Reshaping a minibinder for a LacI-family regulator

The surface this binder covered in the models combined a partly hydrophobic helix face, an exposed sheet edge and several loops bearing acidic side chains. It belongs to a LacI-family transcriptional regulator from Actinomycetes, and the sequence used may be just one domain of that protein.

Target: MVRFCHIPSARPAAAGLSCVDADNTGGARQAVSYLISSGRRAIATIAGPSNMIVADDRLAGYRSALAEGGLAPDGIVCRGDFTVESGEHAMLRLLDRHPALDAVFAASDLMAFGALRALRRLGVRVPDQVAVIGFDDATLARHTTPRLTTVRQPVEEMGARSVAELLAADGRCRTVVLPTSLVLREST

Starting binder, 65 residues: DDVRPFVDEKINLRPRARRDDKGKAAYAKFVAERENGKISVRLYFPIEKLDRVLKRIKEVLDEHK

Here is the predicted structure of the unmutated complex.
């Protein structure tokens, strides 16, 4: 019996399993490096839950970009649960605690949409005062106001490669990490 | 958890919905099984992309036959 795992608490490679994943760390790093290169200096993240490897990987990418850019590597972090409401609440908390922040990386488009709602409610201009980047390139990213800069996951290729790896199983454990891409829109 | 299953004679694919706190499906997770070995695949992506992912998977399976 061959099993595909949902987001486990332990890395599949450590358990002797093959893995196909998006480059969550690299995608998050690229997003935050873009914010730094555009002059943002007080960059927060709305991270996903600590019990999910994808959330940890995206947080690691955020922190690595800060370190590479010479900013405080622990960063400014608030967690959500990948829902719009959690992103909205997290954005409100971030601004309350850090009124000088000038960008936010939300680890999903749903949370980024929540962040945009919070910023609009407070009269904060995006991207002029606070830039916003999401993650996923979900359909909503084309329809937010402003339209959402985000990280695209190659989900069709991930699905296809996962099955190809399953069919080609030869006893070797392989890790396949597929690249993401930054999709620039109007929120940055 | 109630996303439509896709079954092939070699592989049992059971896509699962990960629901938010309002019961709405937001993300997809695949559970894929083959009887003769262990493979783990972790897919986590917006549920709206599930049909395109399944279509691409079906194409790969058809090419394999």
């Amino acid at each position: 019996m061959v099993r595909f795992c949902h987001i486990p608490s332990a890395r599949p490679a450590a358990a002797g399993l093959s893995c196909v994943d998006a480059d969550n760390t690299g995608g998050a790093r690229q997003a935050v490096s873009y914010l730094i290169s555009s002059g943002r200096r007080a960059i927060a993240t709305i991270a996903g839950p600590s019990n999910m490897i994808v959330a940890d990987d995206r947080l690691a990418g955020y922190r690595s970009a800060l370190a590479e850019g010479g900013l405080a590597p622990d960063g400014i972090v608030c967690r959500g649960d990948f829902t719009v409401e959690s992103g909205e609440h997290a954005m409100l908390r971030l601004l309350d605690r850090h009124p000088a922040l000038d960008a936010v990386f939300a680890a999903s488009d749903l949370m980024a949409f929540g962040a945009l709602r919070a910023l609009r409610r407070l009269g904060v201009r995006v991207p002029d005062q606070v830039a916003v980047i999401g993650f996923d390139d979900a359909t909503l990213a084309r329809h937010t106001t402003p339209r959402l800069t985000t990280v695209r996951q190659p989900v069709e290729e991930m699905g296809a490669r996962s099955v190809a790896e399953l069919l080609a199983a030869d006893g070797r454990c392989r890790t396949v990490v597929l690249p993401t891409s930054l999709v620039l829109r109007e929120s940055t | 958890d109630d996303v439509r299953p896709f079954v092939d004679e070699k592989i049992n694919l059971r896509p699962r919905a990960r629901r938010d706190d309002k019961g709405k499906a937001a993300y997809a997770k695949f559970v894929a099984e083959r009887e003769n070995g262990k493979i783990s695949v972790r897919l986590y992506f917006p549920i709206e992309k599930l049909d395109r992912v399944l279509k691409r998977i079906k194409e790969v399976l058809d090419e394999h036959k």

Nothing here was measured: the structures were computed, and every effect on binding is a judgment drawn from how a prediction model rated the interface.

At the start, the binder's helix lay along target residues V155 to L167, its third strand ran beside the target's sheet, and its P46, E48 and K49 met the target's D136–T139 loop. Each variant was built on the current lead and compared with it. All substitutions are in the binder.

1. L43→I altered a loop residue that rested on the target's M158. The substitution was predicted to be neutral, and the starting design remained the lead. Isoleucine kept the same contact, so moving the branch point of the side chain apparently mattered little.

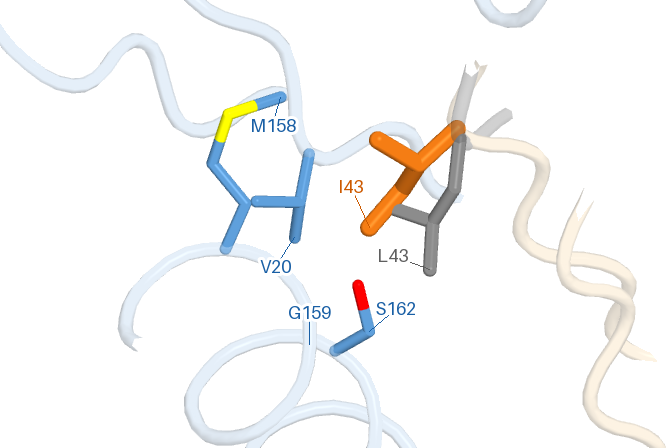
L43→I beside target V20, M158, G159 and S162, with the old side chain in gray, the new one in orange and target residues in blue. Here and below, any dashes link polar atoms that lie close in one sampled model; the description keeps to bonds found in a majority of the models.

2. I57→M changed a helix position lying against target G159 and V163. Predicted affinity rose, making this the current lead. Methionine touched the same two residues, but its flexible, unbranched chain may have fitted better over the space that glycine leaves. Elsewhere, binder I39 met target S18, S40 paired its backbone with S18, and Y44 made a backbone hydrogen bond to target Q153.

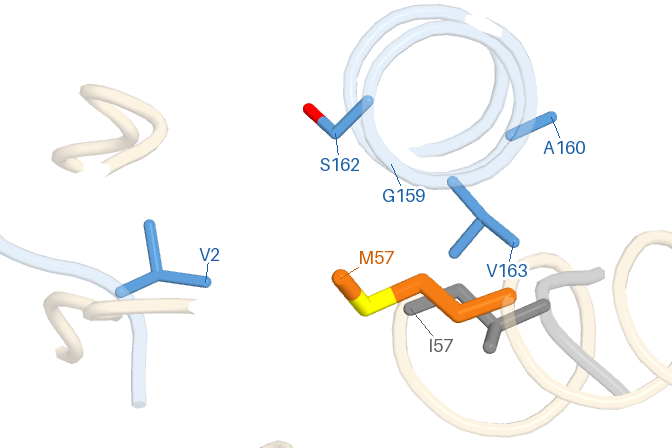
I57→M with target G159, A160, S162 and V163.

3. A26→I enlarged a second-strand residue that had no consistent contact with the target. This was predicted to be beneficial and was carried forward. Isoleucine reached target T83 and L110, plausibly burying surface that alanine was too short to cover. The binder also shifted its position, and its R42 paired backbones with target V20, so the gain may not have been purely local.

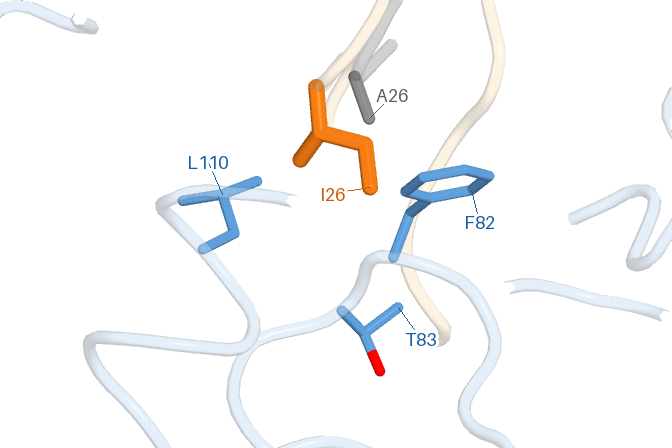
A26→I with target F82, T83 and L110.

4. V41→I added a carbon to a third-strand side chain that sat against target S162. Predicted affinity held steady, and valine stayed. Isoleucine still touched S162, and a new contact between binder R42 and target P12 brought no evident benefit.

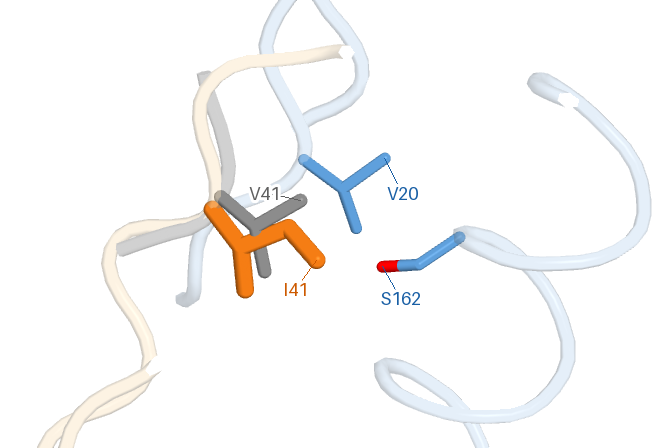
V41→I with target V20 and S162.

5. N36→V + M57→T paired a loop position that had no lasting target contact with the methionine covering target G159 and V163. The variant was inferior by the score and was dropped. V36 found no partner, T57 touched the same residues as methionine, and binder R34 lost its contact with target L166. A short, polar threonine may have covered the helix less well, but the two substitutions were not tested separately.

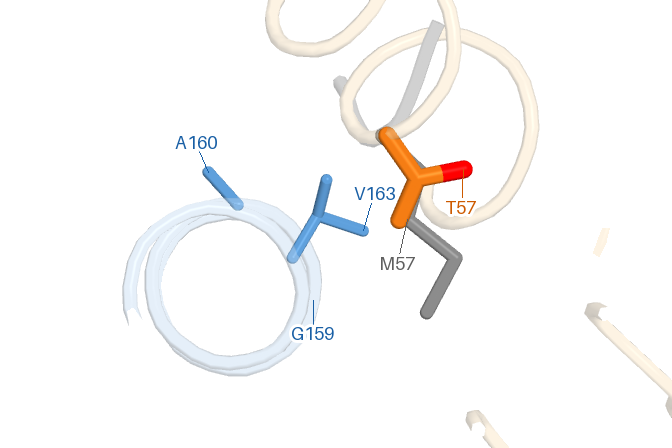
M57→T with target G159, A160 and V163.

6. S40→A removed a hydroxyl from the third strand, where the serine's backbone was hydrogen-bonded to target S18 and V20. The change was predicted to be harmless, and the lead was unchanged. Alanine kept the S18 pairing, lost the one with V20 and touched target P12 and L17. These differences may have offset one another.

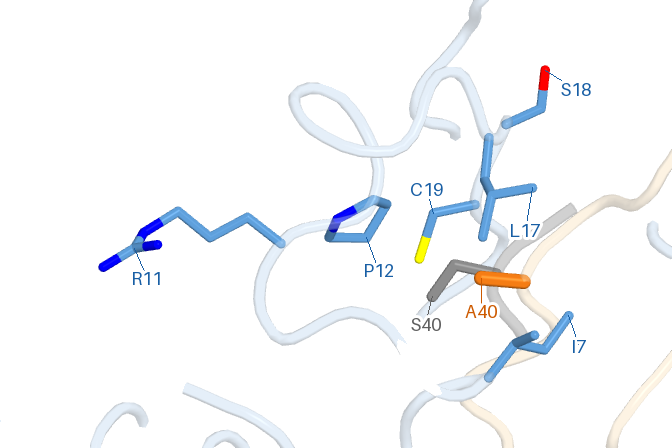
S40→A with target P12, L17, S18 and C19.

7. R34→K exchanged positive side chains at a second-strand position that leaned on target L166 and hydrogen-bonded to its backbone. The score barely moved, so arginine was retained. Lysine preserved both interactions, suggesting that either long, basic residue could serve. Binder K38 also paired its backbone with target S18.

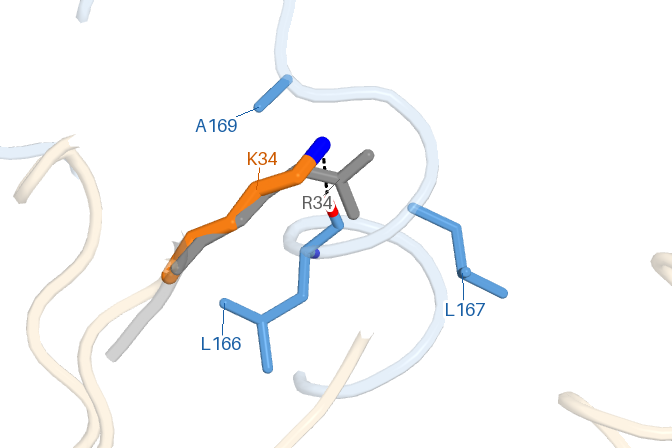
R34→K with target L166, L167 and A169.

8. K38→A trimmed a third-strand lysine that lay against target L17. This was predicted to be neutral and was not adopted. Alanine only grazed target L17 and S18, implying that the lysine's packing had contributed little.

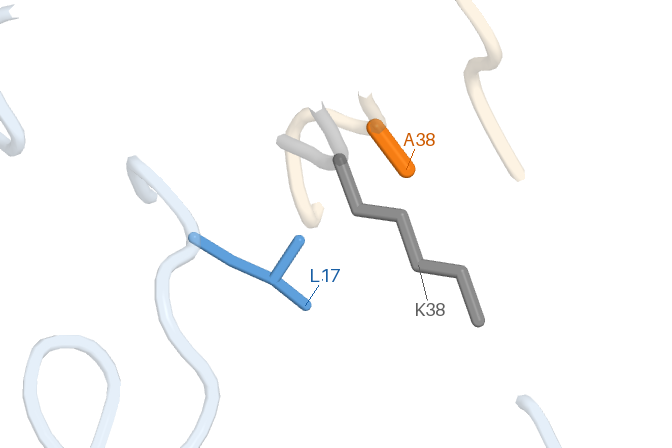
K38→A with target L17.

9. Y44→L replaced a loop aromatic that contacted target C5, M52 and V54 and made a backbone hydrogen bond to Q153. Predicted affinity neither rose nor fell appreciably, and tyrosine stayed. Leucine kept that bond and the M52 and V54 contacts while trading C5 for F82, so the ring seemed dispensable. Binder R42 lost a salt bridge to target D21, and E48 lost contact with target A138, without an apparent net cost.

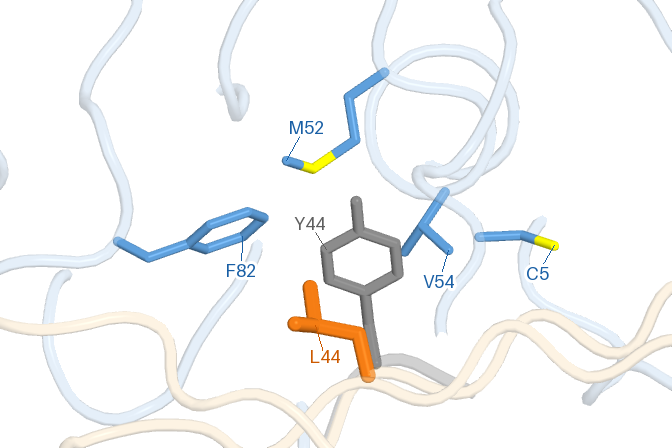
Y44→L with target C5, M52, V54 and F82.

10. D21→E lengthened an acidic binder loop residue that sat near the target's equally negative E85. The substitution was predicted to be neutral, leaving the lead as it was. Glutamate remained close to E85, so any repulsion presumably persisted. Binder V31 met target H6 and K38 paired backbones with target S18, to little effect.

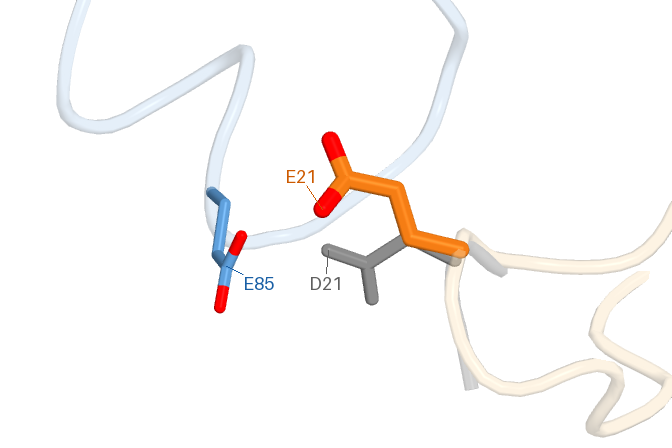
Binder D21→E with target E85.

11. L43→S put a small polar residue in place of the loop leucine resting on target M158. The variant was superior by the score and became the lead. Serine gave up M158 but hydrogen-bonded to target N24 and made a backbone hydrogen bond to target D21. These polar partners probably suited the position better than the packing offered by leucine or isoleucine. Binder R34 gained a bond to the backbone of target L167, while binder I11, E48 and K49 lost interactions with target L167, A138 and D136, respectively.

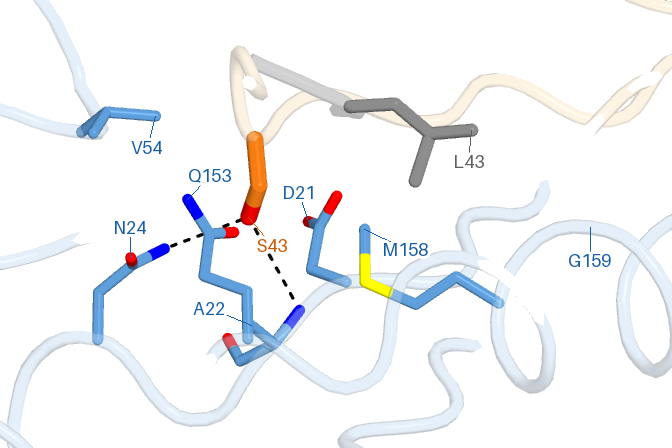
L43→S with target D21, N24, Q153 and M158.

12. D21→K reversed the charge of the binder aspartate near target E85. This was predicted to be helpful, and lysine was kept. It formed no steady contact with the target, so the likeliest explanation was relief of a repulsion that both aspartate and glutamate had carried. The gain came even though binder R18 left target F82 and R34 lost its bonds to the backbone of target L166 and L167.

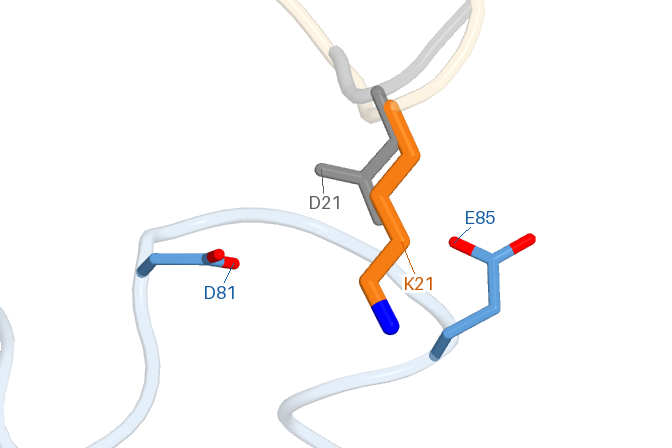
Binder D21→K with target D81 and E85.

13. K38→A + I39→V shortened two neighbors in the third strand. The lysine had touched target L17, and the isoleucine target S18, C19, V20, S162 and L166. Predicted affinity rose, and both substitutions entered the lead. A38 paired its backbone with target G16 and S18, V39 sat against S18, S162, E165 and L166, and binder V41 reached target M158. Smaller side chains may have let the strand settle against the sheet. K38→A alone had been neutral in an earlier lead, but I39→V was never tried alone, so the credit belongs to the pair.

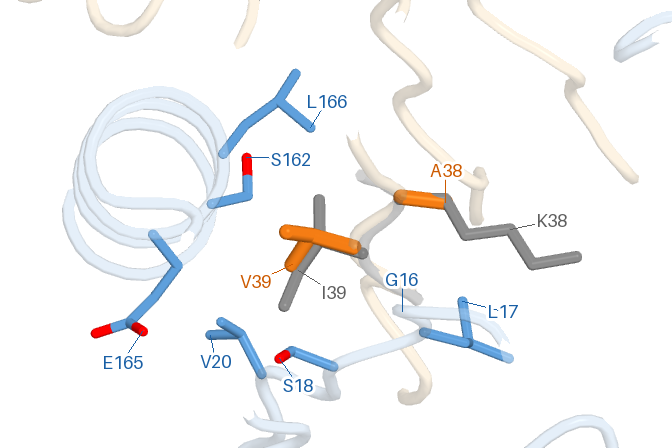
K38→A + I39→V with target G16, L17, S18, S162, E165 and L166.

14. A17→L enlarged a residue in the binder's first strand that made no regular target contact. It was predicted to be harmless but no improvement, and alanine stayed. Leucine found no partner either, probably because the target was too far away. Binder R42 swapped its pairing with target V20 for a backbone bond to target D21, S43 lost a hydrogen bond to that aspartate, and V41 left target M158.

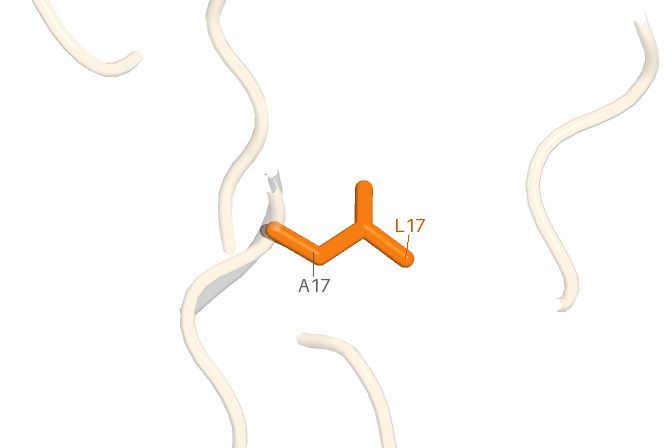
A17→L, with no target residue close enough to be drawn.

15. E48→D shortened an acidic helix residue that hydrogen-bonded to the backbone of target T139. The variant was level with the lead by the score and was set aside. Aspartate kept that bond and added another to T139. The addition may have been offset elsewhere, as binder K49 came near the like-charged target R142 and V41 lost contact with target M158.

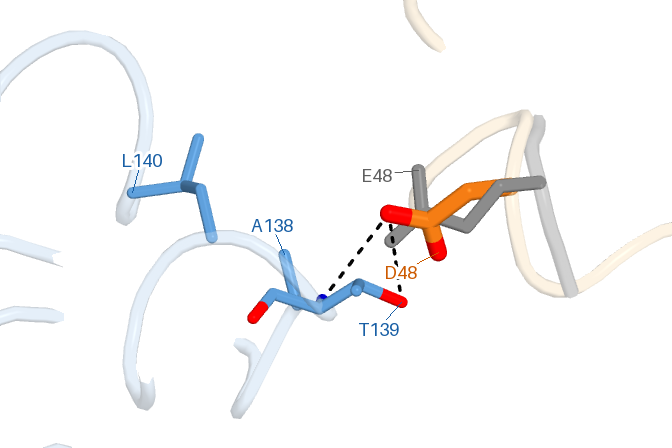
E48→D with target A138, T139 and L140.

The best design overall was variant 13, carrying D21→K + A26→I + K38→A + I39→V + L43→S + I57→M. It was far superior to the starting binder by the score, and its interface was predicted with confidence.

Final binder: DDVRPFVDEKINLRPRARRDKKGKAIYAKFVAERENGAVSVRSYFPIEKLDRVLKRMKEVLDEHK

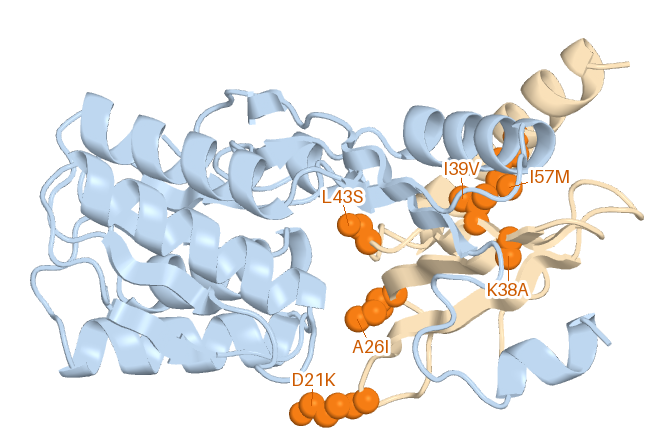
The final complex, with the target in pale blue, the binder in pale orange and the side chains that differ from the start as orange spheres.

For this target, the predictions favored a largely nonpolar face along the V155–L167 helix, supplied by binder F45, V53, M57, V60 and L61, with R52 forming a salt bridge to target E156. At binder position 57, methionine was preferred to isoleucine. Position 26 favored a hydrophobic side chain long enough to reach target L110, next to Y27, which covered target F82 and hydrogen-bonded to D136.

Along the sheet edge, the predictions favored backbone pairing of binder residues 38, 40 and 42 with target G16, S18 and V20, with alanine and valine together at 38 and 39. Binder position 43 did best with a small polar side chain facing target D21 and N24, while E48 and K49 held the target's D136–T139 loop through hydrogen bonds.

The models argued against an acidic residue at binder position 21, near target E85, and against combining valine at 36 with threonine at 57. Extra bulk that reached no new partner, as at binder positions 17 and 41, brought no predicted gain.